# Fitting a nanobody to the helical face of a DUF86 protein

How does a flexible loop grip a surface where greasy side chains sit among hydroxyl groups and charges? It has to cover the nonpolar parts while giving any polar group it buries a partner to replace water. That is the problem posed by this helical site on a DUF86 domain-containing protein from Anaerolineae, and our binder is a nanobody. All structures and binding effects here are inferred by computation, and none is observed in an experiment.

The target sequence is: MRSEAQYLIDMVEAADAVARFLDGIERDAFLQDELRQSAVIQKIGVIGEAAGKISPELRGRYPDVSWSKIVGMRNLLVHGYFSIKETIVWTTATQSVPQLRTRISKILVQEFGIKL

The starting nanobody is: EVQLVESGGGLVQPGGSLRLSCAASGRTDSRVAMAWFRQAPGQEREFVAGINWLKDKILYADSVRGRFTNSRDNSKNTLYLQMNSLRAEDTAVYYCAAEVGLFGGDDFRPSDIDYWGQGTLVTVSS

This is the structural model for those sequences.
């Protein structure tokens, strides 16, 4: 059985990487920085992929997390079906990802006793 | 920060029509979805209709399908809800809601809403 703890850890570590990539970076600078945008997008994709590997049973215990939307997010980024504006990436990385990081770290403690 | 202002609520007879508007302002360039919810007295907020323009998806609650129509202006800063064939059970405070960022989706869960308006009352009564 693949460890669900490792998938949750992957999500937290990717979220922390996003925070590091944006440390000291202003919104307008991010919007002009294609390299940093690409790095952030890659980490957001990791979060979505790892979320897709979490069992339905565990996801059902934490319905306050929008698992289906997080998983679906990766498909939008990877397949390029829509033009993704840098402003949307910025808001996701600075608002949604930190909130998710906090929630996932609590799940790690509650389910597995792991503190990151 | 997104600010949402609803308008168009009021008193209407059964079978009548109303058109609600929701004007969004502020940092709207990160908004990927907008929706209408409603709350009748003593009830939880329930989803009514939503648009996710990142996914080009429109969704309606079963209770309003065929009677209500969502639309947006060309700028996508104003969401409209055309409500036809109104019934007493449609009486509620109607709230505009917005999702920002890539975590927005097409299932419009209340826990996923980032910004709420203050609501506009719709009363359907003879």
């Amino acid at each position: 059985m693949r460890s669900e703890a490792q998938y949750l850890i992957d999500m937290v570590e990717a979220a922390d990487a996003v925070a590091r990539f944006l440390d000291g970076i202003e919104r307008d600078a991010f919007l002009q920085d294609e390299l940093r945008q690409s790095a952030v997008i890659q980490k957001i994709g990791v979060i979505g992929e790892a979320a897709g590997k979490i069992s339905p049973e565990l996801r059902g215990r934490y319905p306050d997390v929008s698992w289906s939307k997080i998983v679906g997010m990766r498909n939008l980024l990877v397949h390029g079906y829509f033009s993704i504006k840098e402003t949307i990436v910025w808001t996701t990385a600075t608002q949604s990802v930190p909130q998710l990081r906090t929630r996932i770290s609590k799940i790690l403690v509650q389910e597995f006793g792991i503190k990151l | 920060e997104v600010q949402l202002v609803e308008s168009g609520g009021g008193l209407v007879q059964p079978g009548g029509s109303l058109r609600l508007s929701c004007a969004a302002s502020g940092r709207t360039d990160s908004r990927v979805a907008m929706a209408w919810f409603r709350q009748a007295p003593g009830q939880e907020r329930e989803f009514v209709a939503g648009i996710n323009w990142l996914k080009d998806k429109i969704l309606y609650a079963d209770s309003v399908r065929g009677r209500f129509t969502n639309s947006r202006d060309n700028s996508k800063n104003t969401l409209y809800l055309q409500m036809n064939s109104l019934r007493a059970e449609d009486t509620a405070v109607y709230y505009c809601a917005a999702e920002v960022g890539l975590f927005g989706g097409d299932d419009f869960r209340p826990s996923d809403i980032d910004y709420w308006g203050q609501g506009t009352l719709v009363t359907v009564s003879s």

Residues are numbered sequentially along each chain, with no antibody numbering scheme. At the outset, the binder's CDR3 loop sets L102 and F103 against a largely nonpolar patch around the target's M73, while its E99, D107 and D112 form salt bridges with the target's K69. CDR1 lies along the target's T87, I88 and T91, and CDR2 touches the target's L76 and F82. Each trial makes substitutions in the template, meaning the best design so far, and is compared with it.

## CDR3 and the middle of the site

Is it true that G101Y+L102M+F103Y binds more poorly than the template? Yes, according to the prediction. In the template, L102 and F103 both rest on the target's M73 and T92, and G101 only grazes the helix carrying T92. The variant cannot be placed reliably, so its contacts are unknown. Extra bulk or a buried tyrosine hydroxyl might be responsible, but the three substitutions cannot be separated.

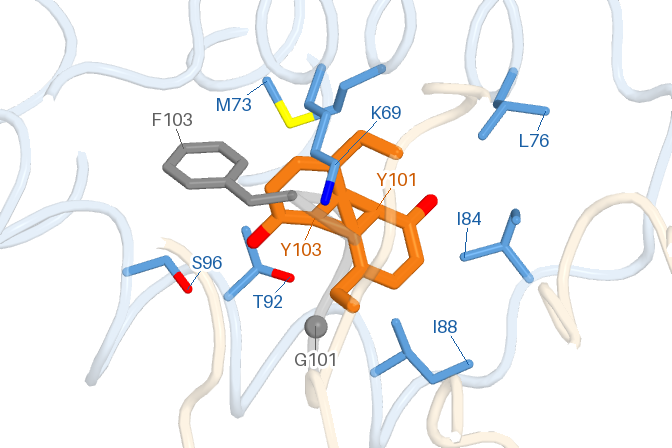
F103Y and G101Y, overlaid on the earlier pose near the target's M73, I88 and T92, with old side chains in gray, new ones in orange and target residues in blue. Throughout, dashed lines are the polar contacts of just the one model drawn; the text goes by what most predictions agree on, which may be fewer bonds.

What does G105V do to affinity for the target? It lowers the predicted affinity. G105 only brushes the target's K69, and with valine there the model finds no dependable arrangement. Glycine can adopt backbone angles that a branched residue resists, so the cost may lie in the shape of the loop.

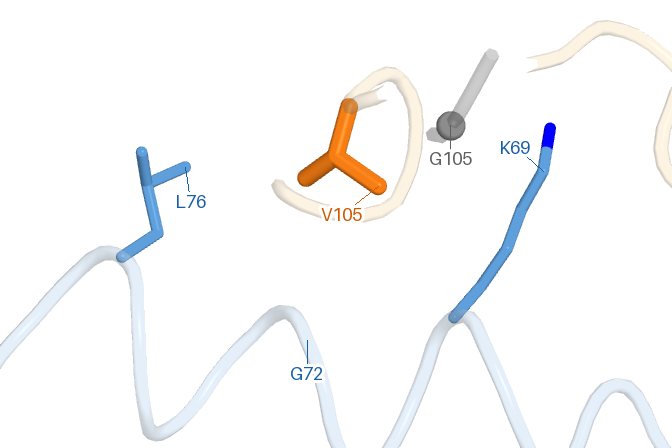
G105V beside the target's K69, G72 and L76.

Weaker or stronger: the binder with D112L? Weaker, as modelled. The aspartate hydrogen-bonds to the target's S66 and pairs its charge with the target's K69. Leucine is similar in shape but can do neither, which plausibly explains why the variant's position on the target becomes uncertain.

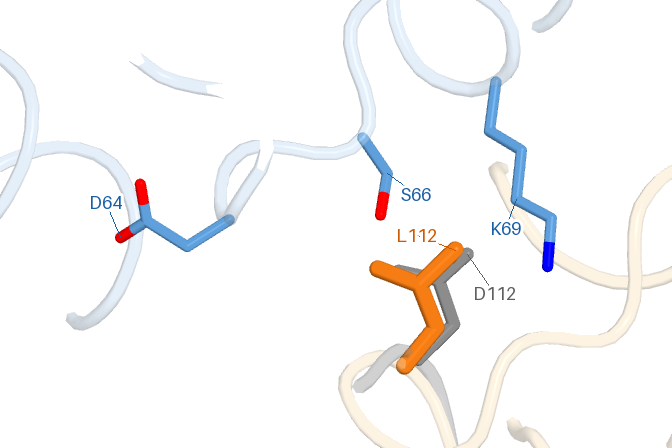
D112L, overlaid on the earlier pose, with the target's D64, S66 and K69.

Would R27G+S30A+L102S bind better or worse than the template? Worse is the prediction. Glycine removes a likely repulsion between the binder's R27 and the target's own R27. However, alanine lacks the hydroxyl that S30 offers the target's T91, and serine is a small, polar stand-in for a leucine touching the target's M73, I84 and I88. No trustworthy complex emerges, and no single substitution can be blamed.

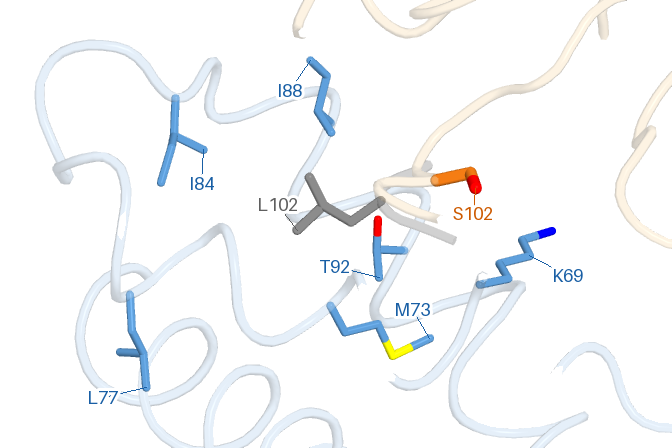
L102S among the target's M73, I84, I88 and T92.

## The loop around the target's K69

In what direction, if any, would F108Y move binding? Upward, in the prediction, and this variant becomes the template. F108 only skims the target's K69, and the tyrosine makes no lasting contact with the target at all. Elsewhere, the binder's F103 now also reaches the target's I70. The added hydroxyl may help the loop settle differently, though the contacts do not show how.

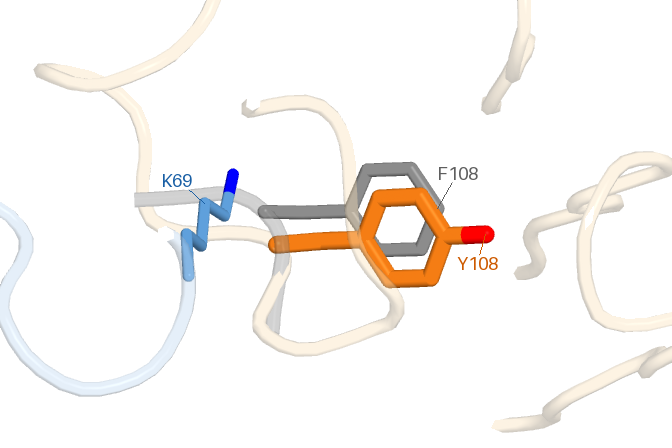
F108Y with the target's K69.

Should we expect F103P to bind more poorly than this new template? Yes, the computed binding is far weaker. The phenylalanine ring spreads across the target's I70, M73, T92, S96 and L100. Proline has a much shorter reach and also restricts the backbone. In this sequence, that combination apparently leaves the loop without a well-defined fit.

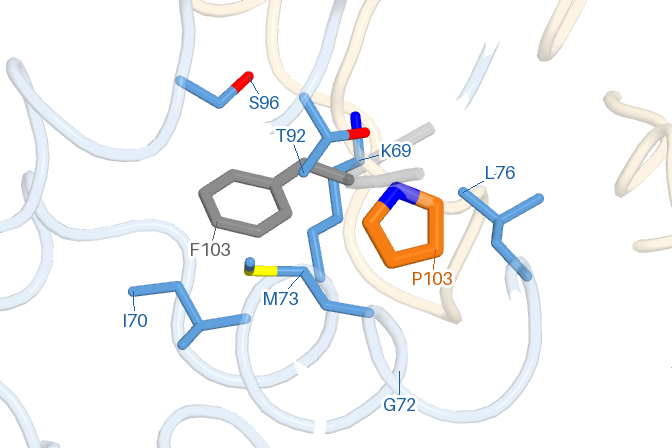
F103P near the target's I70, M73, T92 and S96.

What does D29G+R109K+D112S do to affinity? It sharply lowers the predicted affinity. In the template, D29 forms a salt bridge with the target's R27, R109 hydrogen-bonds to the target's S66 and P63 backbone, and D112 engages the target's S66 and K69. The variant has no credible docked structure. It gives up two negative charges and arginine's broad hydrogen-bonding group together, so the share of each is unknown.

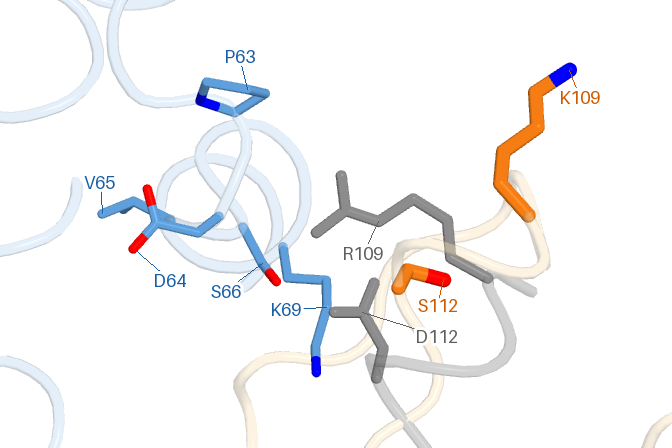
R109K and D112S by the target's P63, S66 and K69.

## Between the helices and along their polar edges

Weaker or stronger: the binder with G101S? The model says weaker. The glycine lies lightly against the target's I88, T91 and T92. Serine gains a hydrogen bond to the target's S96, but the binder's S30 stops packing against the target's T91. Even a small side chain here seems to shift the fit, and a new hydrogen bond need not be a net gain.

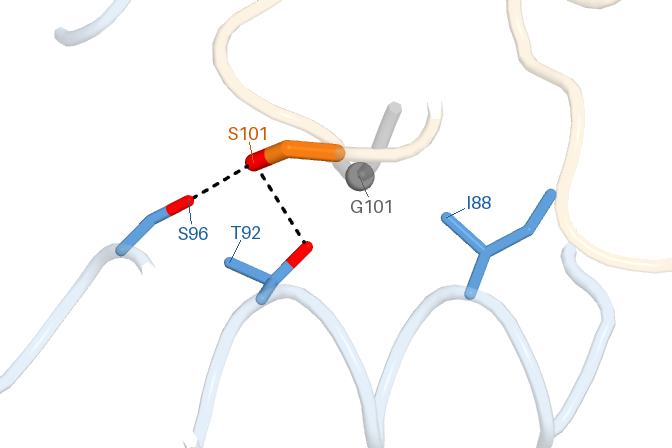
G101S with the target's I88, T92 and S96.

Would F103E bind better or worse than the template? Far worse, by prediction. The ring it replaces covers the target's I70, M73 and L100, all nonpolar. Glutamate would have to shed water to sit there, with little to repay the cost. That is a reasonable inference, although the variant yields no reliable geometry to check it against.

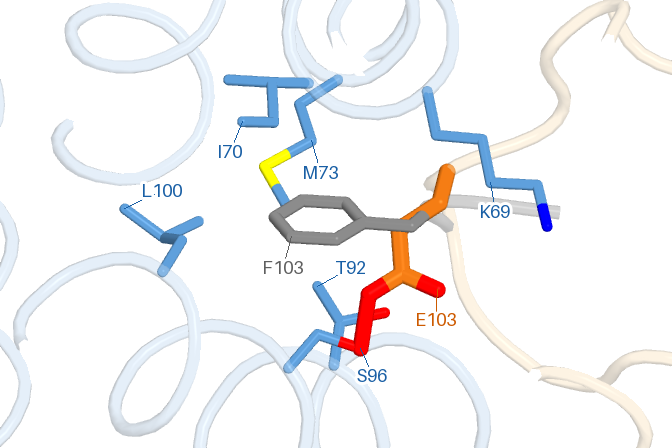
F103E near the target's I70, M73, T92 and L100.

Which way, if at all, would D107L move binding? Steeply downward, as computed, with no convincing placement on the target. In the current template, D107 hydrogen-bonds to the target's K69 through backbone, so the listed geometry alone does not account for so large a loss. The aspartate may support the loop's shape or supply useful negative charge near that lysine, and leucine would be a poor substitute in either role.

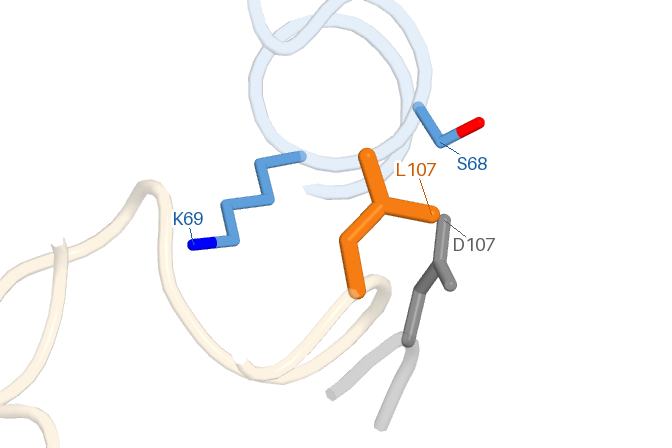
D107L beside the target's S68 and K69.

Is it true that V100S+G101R+D114E binds more poorly than the template? Yes, and the predicted drop is large. V100 leans on the target's T91, G101 sits close by, and D114 has no persistent target contact. The variant's binding mode is unresolved. Crowding from arginine would be consistent with the serine result at 101, but the loss of valine or the longer acid could also contribute.

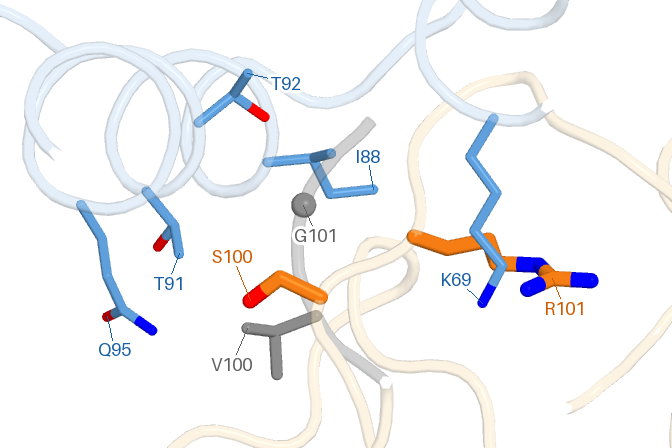
G101R and V100S, overlaid on the earlier pose, with the target's I88, T91, T92 and Q95.

What does D112L do to affinity now that the template carries F108Y? It lowers the expected affinity greatly. D112 still bridges the target's S66 and K69, and without it the complex again cannot be modelled with confidence. Losing in both backgrounds strengthens the case that this spot wants a carboxylate's polar interactions.

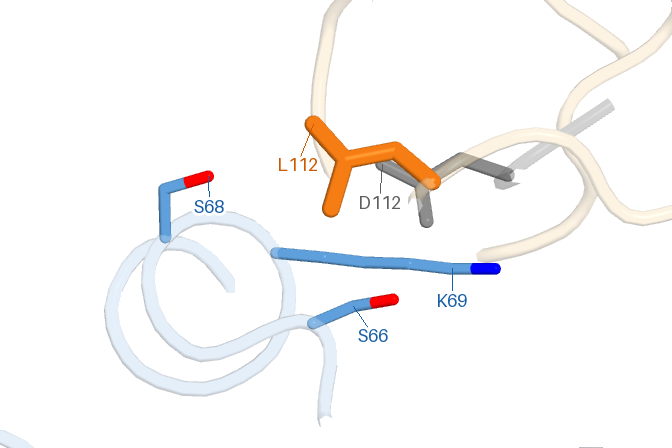
D112L with the target's S66, S68 and K69.

## CDR1, CDR2 and the bend of CDR3

Weaker or stronger: the binder with S30W? Much weaker, the prediction says. Serine tucks against the target's T91 and hydrogen-bonds to it. Tryptophan removes that hydroxyl and probably needs more room than the helix allows. With no settled structure for the variant, crowding remains an inference.

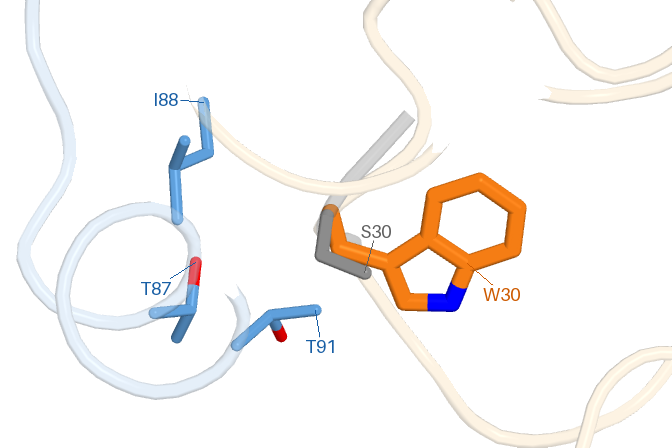
S30W beside the target's T87, I88 and T91.

Would K55F+L102M+Y115F bind better or worse than the template? It is modelled to bind worse. In CDR2, F55 keeps the lysine's contact with the target's L76 and adds G72. M102 keeps the leucine's contacts and extends to the target's I44 and V89, while F115 loses the tyrosine's faint touch on the target's Q95. These contacts do not explain the decline. Methionine's flexibility or the loss of polar groups might matter, but neither is tested alone.

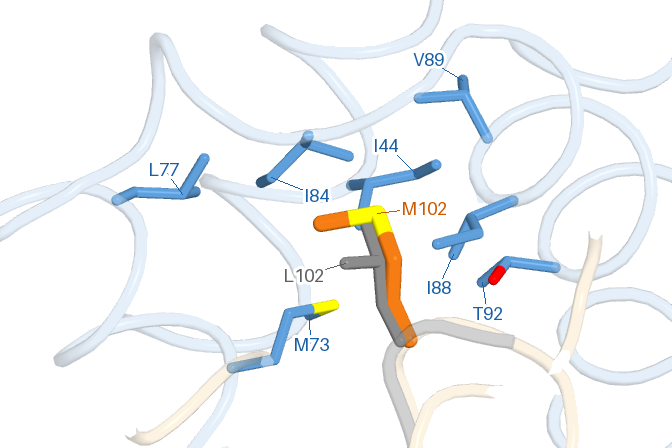
L102M among the target's I44, M73, I84, I88, V89 and T92.

In what direction, if any, would G105S move binding? Downward, by the computation. Serine packs against the target's K69, which glycine scarcely reaches, yet the closer contact brings no net benefit. Since both a small polar residue and a branched nonpolar one lose here, the loop probably relies on glycine's backbone freedom or lack of bulk.

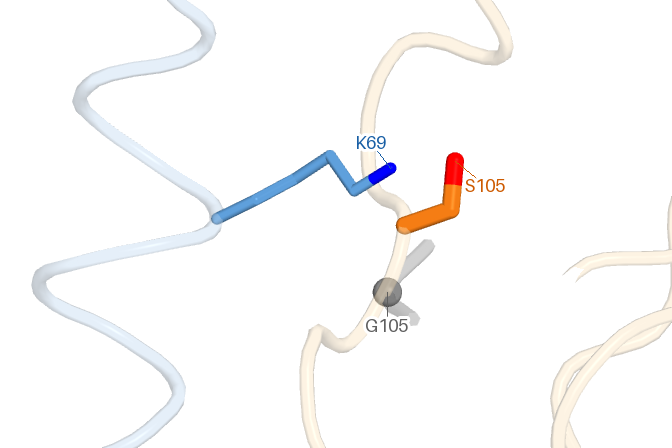
G105S next to the target's K69.

Should we expect R31I+F103P+S111R to bind more poorly than the template? No, it is predicted to bind more strongly, and it becomes the template. Neither R31 nor S111 holds a steady target contact, whereas I31 grazes the target's I88 and R111 lies against the target's acidic D64. P103 keeps the target's I70 and M73, gives up T92, S96 and L100, and picks up K69. The binder's L102 also gains a backbone hydrogen bond to the target's S96.

Proline alone is predicted to be very costly, so its effect evidently depends on its companions or is outweighed by them. The gain belongs to the set.

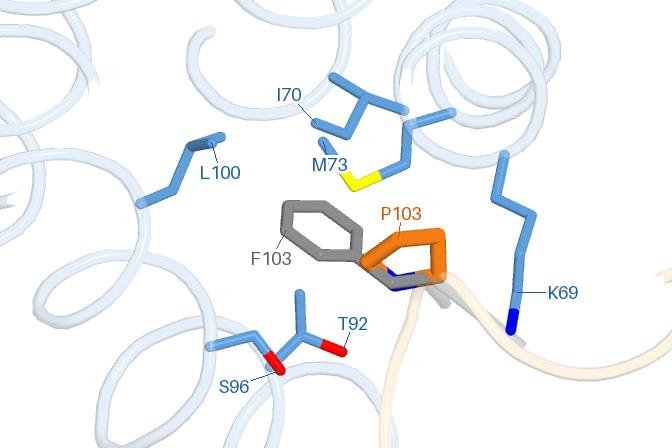
F103P with the target's K69, I70, M73 and T92.

What does G104V do to affinity? It raises the predicted affinity, and the substitution is kept. Glycine and valine both make only glancing contact with the target's K69, so the contacts offer no explanation. Valine may stiffen the loop beside P103 in a shape that suits binding. The same substitution loses at 105 in the starting design, so each glycine needs its own test.

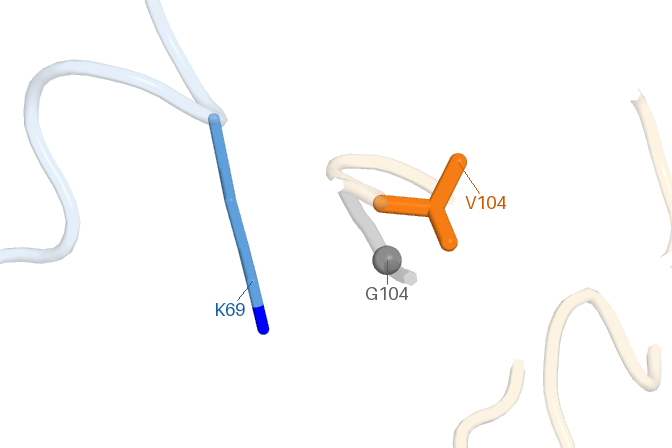
G104V near the target's K69.

## What this surface asks of a binder

The best design carries R31I+F103P+G104V+F108Y+S111R. Its modelled interface is confident, and it is predicted to bind far better than the starting nanobody.

Its sequence is: EVQLVESGGGLVQPGGSLRLSCAASGRTDSIVAMAWFRQAPGQEREFVAGINWLKDKILYADSVRGRFTNSRDNSKNTLYLQMNSLRAEDTAVYYCAAEVGLPVGDDYRPRDIDYWGQGTLVTVSS

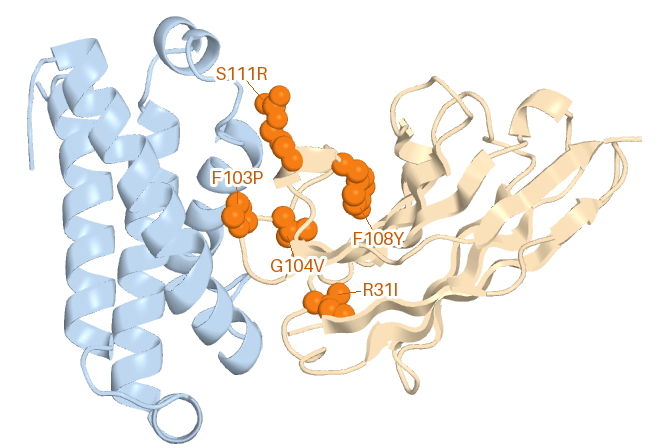
The whole final complex, with the target in pale blue, the binder in pale orange and side chains that differ from the start as orange spheres.

The predictions favor a nonpolar center with polar partners around it. The binder's L102 covers the target's M73, L76, I84 and T92 and makes backbone hydrogen bonds to T92 and S96. Beside it, position 103 suits a nonpolar ring over the target's I70 and M73: phenylalanine, or proline when accompanied by I31 and R111.

Around the target's K69, the models favor acidic binder residues. E99 and D112 form salt bridges, with D112 also bonding to the target's S66, and D107 is worth keeping although its bond involves backbone. The binder's R109 and R111 donate hydrogen bonds to the target's backbone around P63. On the other side, the binder's small S30 bonds to the target's T91, its D29 pairs with the target's R27, and its V32 and V100 rest on I88 and T91 respectively.

The predictions argue against glutamate at binder position 103, leucine at 107 or 112, bulk at 30, and replacing the glycines at 101 and 105. They favor Y108 and V104, which hardly meet the target, suggesting that the shape of the loop deserves as much attention as the contacts it makes.